# Replacements in a minibinder against a STAS/SEC14 domain-containing protein

The target is a STAS/SEC14 domain-containing protein from a Myxococcota bacterium.

Target sequence: MLNNYSIQVVENICVVRYHHKPTFSEVLSSINDASNMGEFNRRLWIYEDTADLQSDEIQKVASLCKAKWPVPSKVAIVTPNDHSFGLARMHDVYREQEGVETRVFRTEIEAIVWLSNDNSMRNP

Starting minibinder, the first parent sequence: DEESKDELQLAIIKLAIKIEKMYKMAKKEAKKLPKDKRKSVNEMIDEVFEVMMEVLQILMEKVNN

This is the structural model for those sequences.
């Protein structure tokens, strides 16, 4: 079965690429698959078009992410498009999780540079 | 094909990480310079880093499309 997303691990960064706008089901599936690759506290989510999630779906995604990655993390989200509503909702998934630092980027190179920086993870 | 695309994506990501490490190393070495030379060397380091990252972004966009 062809997946609508791909997962790569590079330099302890788990990279998830969506090839088209993901459905709610695909978002859940990708979170489960990414978590099964190992425990990575640096994660990169690359969209061409962000998911259209309803409020209850965002709560379910946030709960799943919290269950899968309970440790302090850096999460980068890449979208080339200005999808203010969808982007704001995905940002909400991570913003309220304690110990999760989340940033949004227009390019994956910027995101990778930010994720490779250890300074924000050193906060005793 | 998809295997070549995956290999190029990984290579570009690894290069970006390596260039970031080299940038940080260069900035660290620049701090050892006399104060009157630091500004020009830091500006050169910043410019080279920007150019390299811009090239990688262009390459990644070509690979993705």
């Amino acid at each position: 079965m062809l997946n609508n997303y791909s997962i790569q691990v590079v330099e302890n960064i788990c990279v998830v690429r969506y090839h088209h706008k993901p459905t709610f089901s695909e978002v859940l599936s990708s979170i489960n698959d990414a978590s099964n690759m190992g425990e990575f506290n640096r994660r990169l989510w690359i969209y061409e078009d962000t998911a259209d999630l309803q409020s209850d779906e965002i709560q379910k995604v946030a709960s799943l992410c919290k269950a899968k990655w309970p440790v302090p993390s850096k999460v980068a989200i890449v979208t080339p498009n200005d999808h203010s509503f969808g982007l704001a909702r995905m940002h909400d998934v991570y913003r309220e999780q304690e110990g999760v630092e989340t940033r949004v980027f227009r390019t994956e190179i910027e995101a990778i540079v930010w994720l490779s920086n250890d300074n924000s993870m050193r906060n005793p | 094909d998809e295997e070549s695309k995956d290999e190029l994506q990984l290579a570009i990501i690894k290069l970006a990480i390596k260039i970031e490490k080299m940038y940080k190393m260069a900035k660290k070495e620049a701090k050892k310079l006399p104060k009157d030379k630091r500004k020009s060397v830091n500006e050169m380091i910043d410019e080279v880093f920007e150019v390299m990252m811009e090239v990688l972004q262009i390459l990644m966009e070509k690979v993705n499309n």

The structures, contacts and effects described here all come from a structural model; they are likely, but none has been verified by measurement.

## 1. Q9L + I17R

Both replacements were in the binder's first helix. In the parent sequence, Q9 lay against the target's R17, while I17 sat among the target's E11, I112 and S116.

A large loss in binding was predicted, and the parent sequence was kept. The model could not place either new side chain reliably. A likely reason is that R17 brought a charge to a spot where isoleucine had met the hydrophobic I112, though Q9L may have contributed.

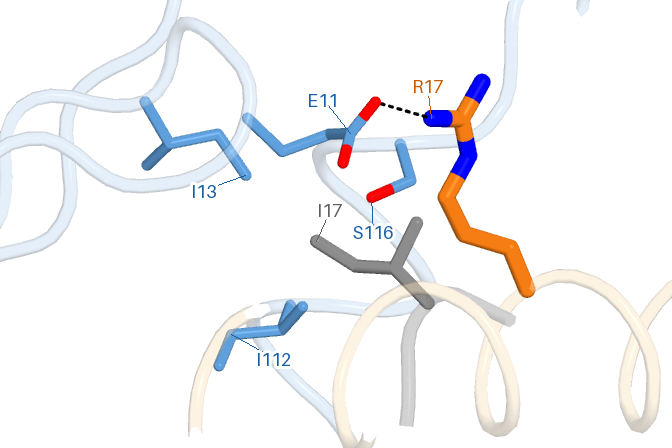
Close-up of the binder's I17R near the target's E11, I13, I112 and S116, with the old side chain gray, the new one orange and the target's residues blue. These views use one predicted model apiece and draw its polar contacts as dashes; only those that persist from model to model count as bonds in the text.

## 2. Q9E + I13A + K14R + I17K

This design changed four residues of helix 1. Q9 touched the target's R17, I13 lay against V10 and I112, K14 rested on V10, and I17 contacted E11, I112 and S116.

The design was predicted to impair binding severely, so the parent sequence stayed as it was. No trustworthy position emerged for the new side chains. Alanine is much smaller than isoleucine and lysine is charged, so hydrophobic contact was probably lost at 13 and 17; the four effects cannot be separated.

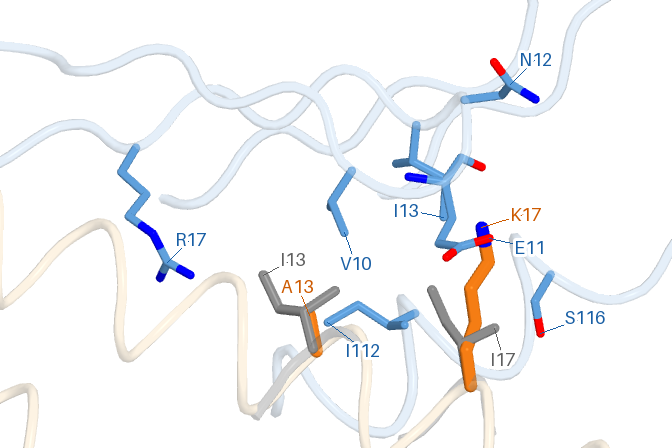
Close-up of the binder's I17K and I13A, laid onto the earlier design's pose, near the target's V10, E11, I112 and S116.

## 3. K14M + K24N + L56M

K14 and K24 are in helix 1, L56 in helix 2. K14 rested on the target's V10, K24 touched and hydrogen-bonded to N117, and L56 lay against I109.

The result was a predicted loss, and none of the three was carried forward. M14 and M56 kept their predecessors' contacts, but N24 left N117 for a slight contact with the target's M121. The binder's I17 gained contact with V10, and its K21 a salt bridge with E11. Asparagine is shorter than lysine, so the lost hydrogen bond may explain part of the result.

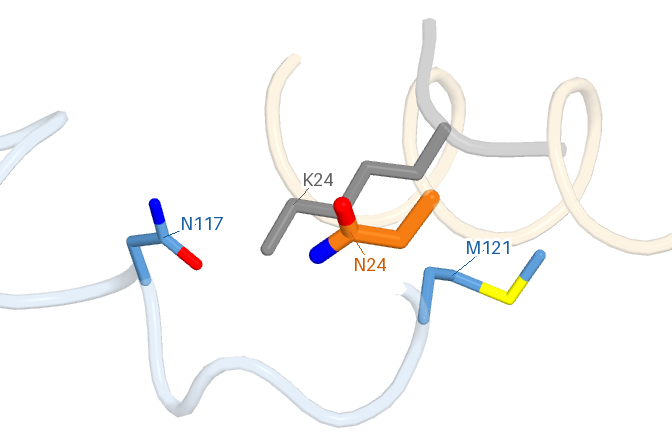
Close-up of the binder's K24N near the target's N117 and M121.

## 4. F49Y + L56F + Q57F

All three positions are in helix 2. F49 met the target's V113, L56 met I109, and Q57 lay over T107 and I109.

A large predicted loss followed, leaving the parent sequence unchanged. The model gave no dependable pose for the three aromatic side chains. Phenylalanine is bulkier than leucine or glutamine, so crowding near I109 is a possible cause, but the design does not show which replacement mattered most.

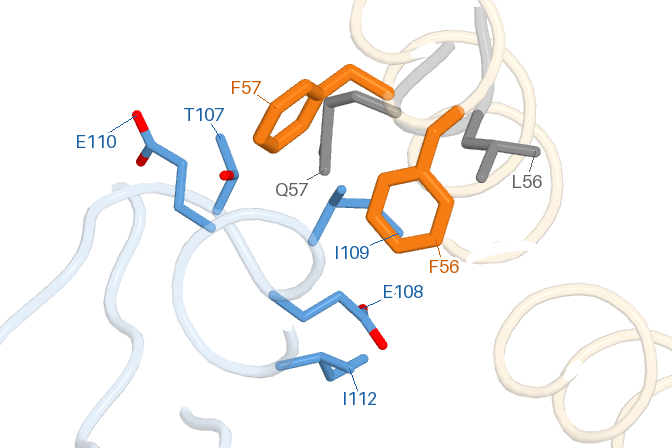
Close-up of the binder's Q57F and L56F, laid onto the earlier design's pose, near the target's T107, E108, I109 and E110.

## 5. D6L

D6, near the start of helix 1, made only a slight contact with the target's Q8. This single replacement exchanged its negative charge for a hydrophobic side chain.

It was predicted to impair binding, and D6 was retained. Yet L6 lay more fully against Q8 than D6 had. The contacts therefore do not explain the loss.

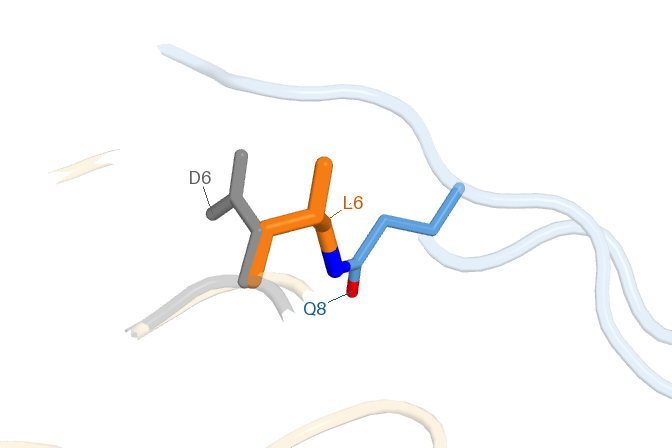
Close-up of the binder's D6L beside the target's Q8.

## 6. L10E

L10, also in helix 1, lay against the target's Q8. Here glutamate took its place, with no other change.

This brought a predicted gain, and L10E became part of the parent sequence. E10 shifted its main contact to the target's V10, and the binder's K14 now also touched E11. Hydrophobic leucine may have been a poor partner for polar Q8, although the contact changes are modest.

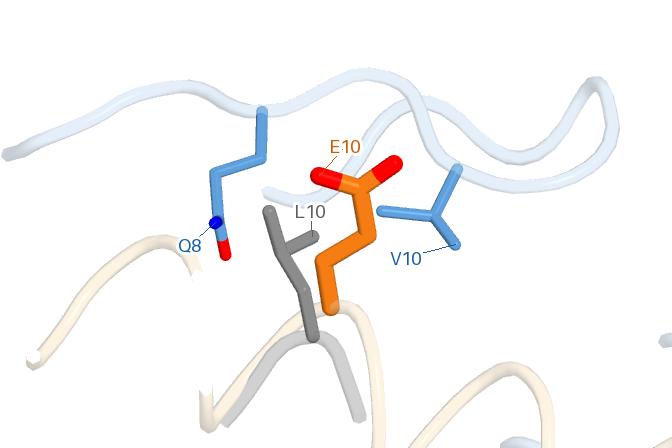
Close-up of the binder's L10E near the target's Q8 and V10.

## 7. Q9K + E10V

Q9 still lay against the target's R17, and the newly adopted E10 touched V10. The two neighboring replacements put a positive charge at 9 and removed a negative one at 10.

Binding was predicted to suffer a large loss, so both were dropped. V10 of the binder kept its contact with the target's V10, while K9 remained against R17. Repulsion between those two positive charges is a plausible cause.

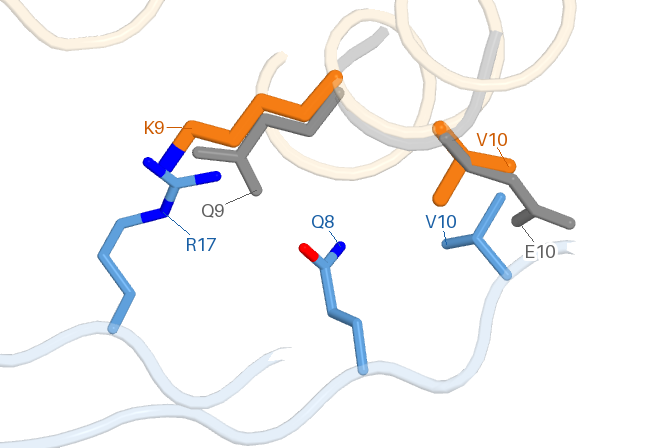
Close-up of the binder's Q9K and E10V near the target's Q8, V10 and R17.

## 8. E10V + I12L

E10V returned, this time beside I12L. E10 was in contact with the target's V10; I12 had only a light touch on I109.

No real change in binding was predicted, and the parent sequence kept E10 and I12. The binder's V10 again met the target's V10, L12 had no lasting contact, and Q9 gained a hydrogen bond to Q8. Since valine at 10 was tolerated here, Q9K looks the likelier source of the previous design's loss.

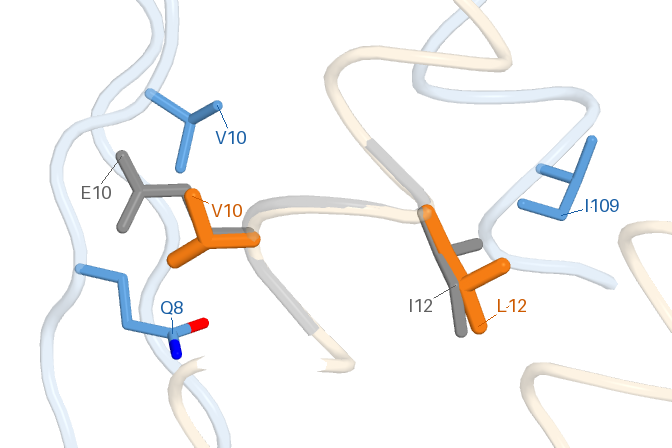
Close-up of the binder's E10V and I12L near the target's Q8, V10 and I109.

## 9. I13L + R38Q

I13 in helix 1 lay against the target's V10 and I112. R38, in helix 2, had no lasting contact with the target.

The pair was predicted to improve binding, and both replacements joined the parent sequence. L13 kept the two old contacts and added V15, while Q38 still touched nothing steadily. Elsewhere, the binder's E10 and K14 lost their contacts with V10, and K14 also left E11. Leucine's extra hydrophobic contact with V15 may have outweighed those losses.

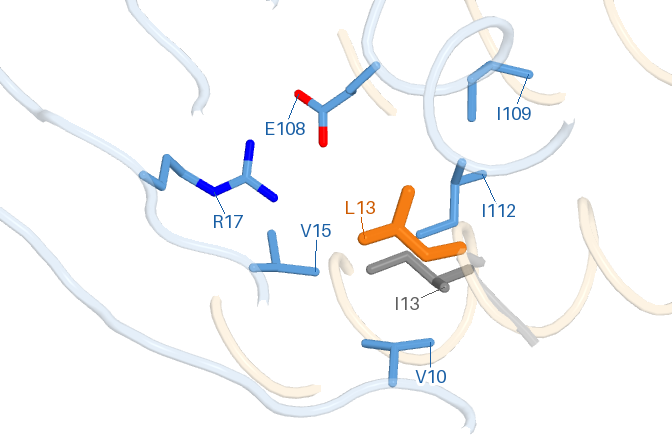
Close-up of the binder's I13L near the target's V10, V15, I109 and I112.

## 10. E10A + I17E + F49L + Q57Y

This design changed two residues in each helix. E10 made light contacts with the target's Q8, V9 and V10; I17 lay among E11, I112 and S116; F49 now met R122; and Q57 covered T107 and I109.

The prediction was a large loss, and all four were discarded. None of the new side chains had a pose the model could support. I17E would put a negative charge near the target's negative E11 and give up isoleucine's hydrophobic character, a probable but not isolated cause.

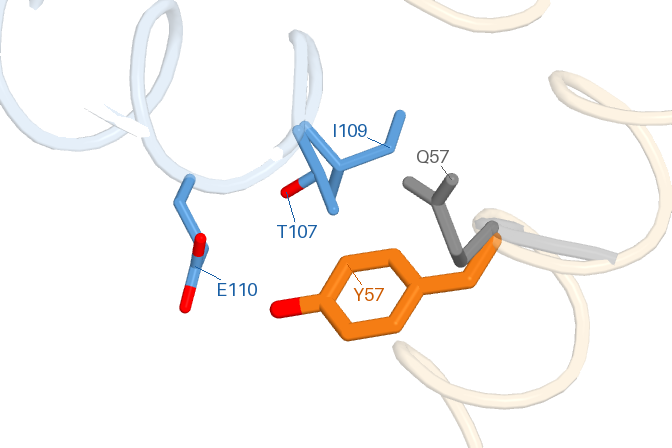
Close-up of the binder's Q57Y, laid onto the earlier design's pose, near the target's T107, I109 and E110.

## 11. L13I + E20D + L56I

L13 touched the target's V10, V15 and I112. E20, further along helix 1, met V113 and hydrogen-bonded to N117, and L56 in helix 2 lay against I109.

Together they gave a predicted loss, and the parent sequence was unchanged. I13 no longer reached V15, D20 kept V113 but not the hydrogen bond, and I56 held on to I109. The binder's K14 gained V10 and its M60 gained I109. The shorter D20 and the lost V15 contact could both have contributed.

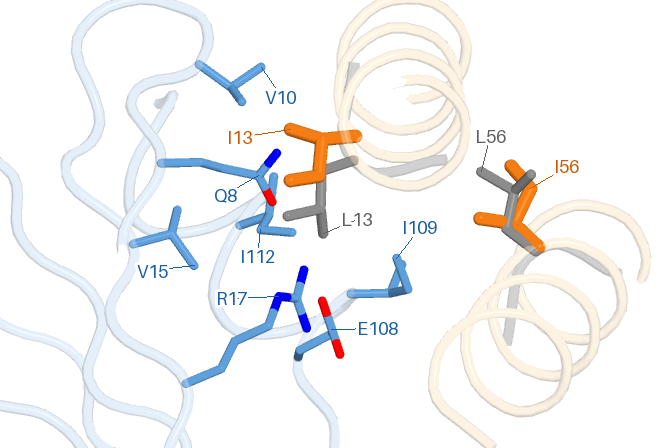
Close-up of the binder's L13I and L56I near the target's V10, V15, I109 and I112.

## 12. L13I

Here the replacement at 13 was made alone. L13 was still in contact with the target's V10, V15 and I112.

Binding was predicted to be impaired, so L13 remained. I13 kept V10 and I112 but lost V15, even as the binder's E10 and K14 regained contact with V10. This isolates the preference for leucine over isoleucine, and contact with V15 is its likeliest basis.

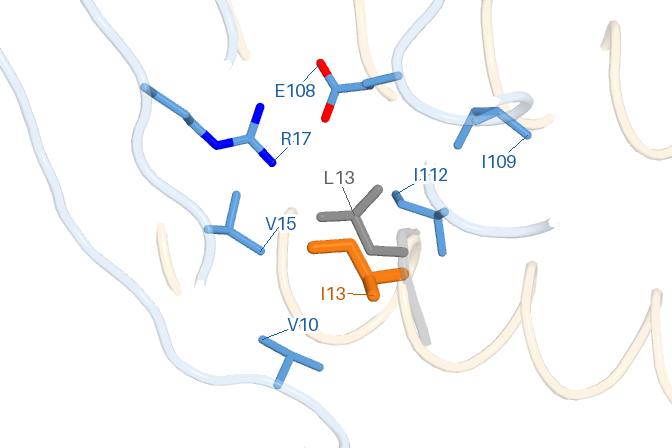
Close-up of the binder's L13I near the target's V10, V15, E108 and I112.

## 13. E2L + D6L + Q57K

E2, at the start of helix 1, had no steady target contact. D6 made a backbone hydrogen bond to the target's Q8, and Q57 in helix 2 lay over T107 and I109.

A gain was predicted, and all three entered the parent sequence. L2 met the target's M1; L6 touched S6 and Q8 and kept the backbone hydrogen bond. K57 held I109, exchanged T107 for E110, and formed a salt bridge with E110. The binder's L13 gained E108 but lost V15. The opposite charges of K57 and E110 offer a reasonable explanation, though the three were not tested separately.

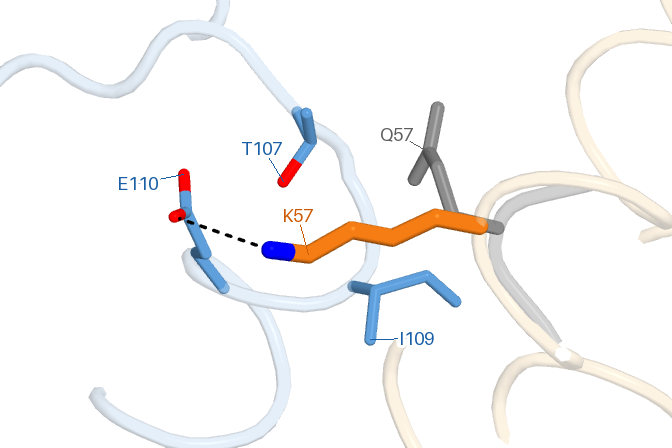
Close-up of the binder's Q57K near the target's T107, I109 and E110.

## 14. I12L + E20T

I12 brushed the target's I109, and E20 lay against V113. Both are in helix 1.

Predicted binding was essentially unchanged, and neither replacement was adopted. L12 behaved like I12, while T20 made only light contacts with V113 and S116. The binder's L13 regained V15, K14 gained V10, and K24's side chain hydrogen-bonded to the backbone of S116, but M53 lost V113. These gains and losses may have balanced.

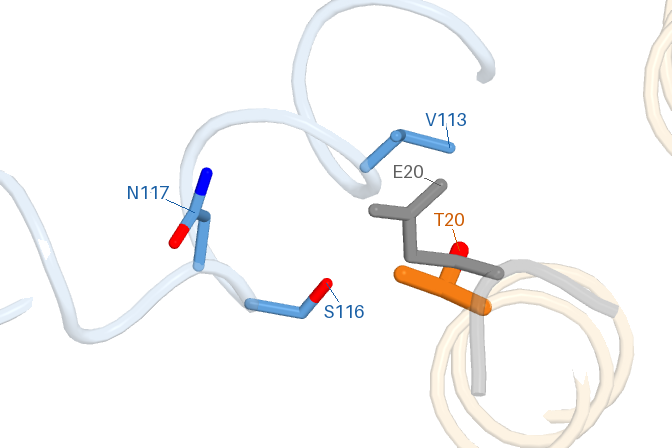
Close-up of the binder's E20T near the target's V113, S116 and N117.

## 15. S4E + K14L + E20T + M53V

E20T was tried again with three new partners. S4 had no steady contact, K14 only grazed the target's V10, E20 lay against V113, and M53 in helix 2 also met V113.

The design was predicted to improve binding, and all four replacements were carried forward. L14 lay firmly against V10 and E11, and T20 against S116 and N117. V53 made light contacts with I109 and V113, and E4 none. The binder's L13 exchanged V10 for V15; I17 gained V10 and I13 but left S116, and K57 lost some contact with E110. Hydrophobic L14 against V10 is a plausible contributor, but no single replacement can be credited.

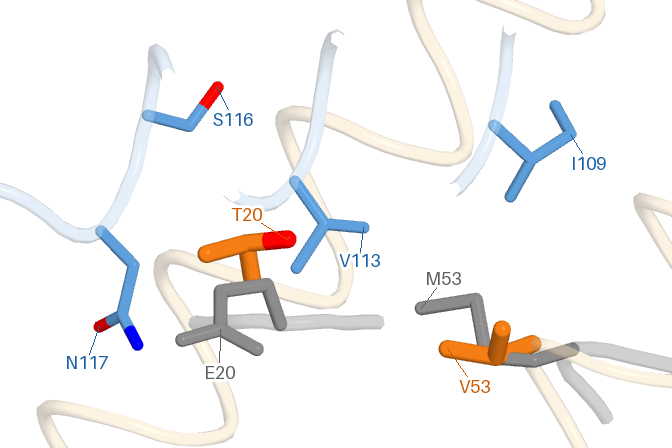
Close-up of the binder's E20T and M53V near the target's I109, V113, S116 and N117.

## 16. K24H

K24, in helix 1, touched the target's N117, and its side chain hydrogen-bonded to the backbone of S116. Histidine replaced it alone.

The predicted effect was neutral, and K24 was kept. H24 still touched N117 and now hydrogen-bonded to it instead of S116. One polar contact seems to have substituted for the other.

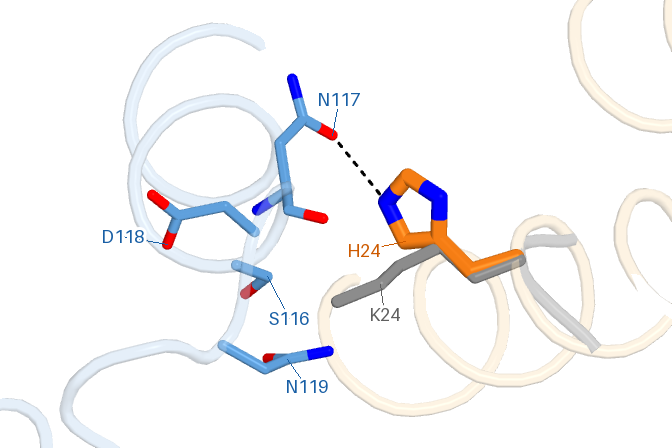
Close-up of the binder's K24H near the target's S116, N117, D118 and N119.

## The best design

The best design overall was the parent sequence left by design 15, with a large predicted gain over the starting minibinder. It carried E2L, S4E, D6L, L10E, I13L, K14L, E20T, R38Q, M53V and Q57K.

Final sequence: DLEEKLELQEAILLLAIKITKMYKMAKKEAKKLPKDKQKSVNEMIDEVFEVMVEVLKILMEKVNN

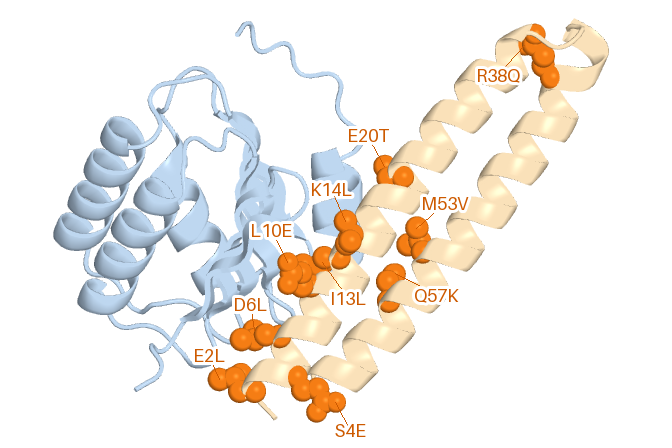
The whole final complex, with the target pale blue, the binder pale orange and the side chains that differ from the start shown as orange spheres.

## What this target wants from a binder

The predictions favored a hydrophobic stripe on helix 1. Leucine was preferred to isoleucine at 13, and isoleucine was best left at 17, where every design with a charged replacement had a large predicted loss. Leucine at 14 appeared in a successful combination.

Around that stripe, polar residues mattered. Q9 beside the target's R17 was best retained: leucine, glutamate and lysine there all came with large predicted losses, always in combinations. Glutamate improved on leucine at 10, while lysine and histidine served about equally at 24.

On helix 2, F49 and L56 were best kept, since every design that altered them was predicted to do worse, though never through one change alone. Lysine at 57 suited the target's negative E110; aromatic replacements there accompanied large losses. Leucine at 6 remained uncertain, harmful alone in the starting context but present in a later gain.

In short, the predictions favored hydrophobic side chains facing V10, V15, I109 and I112, and charges placed opposite the target's own. They advised against charge at 17 and a positive residue facing R17.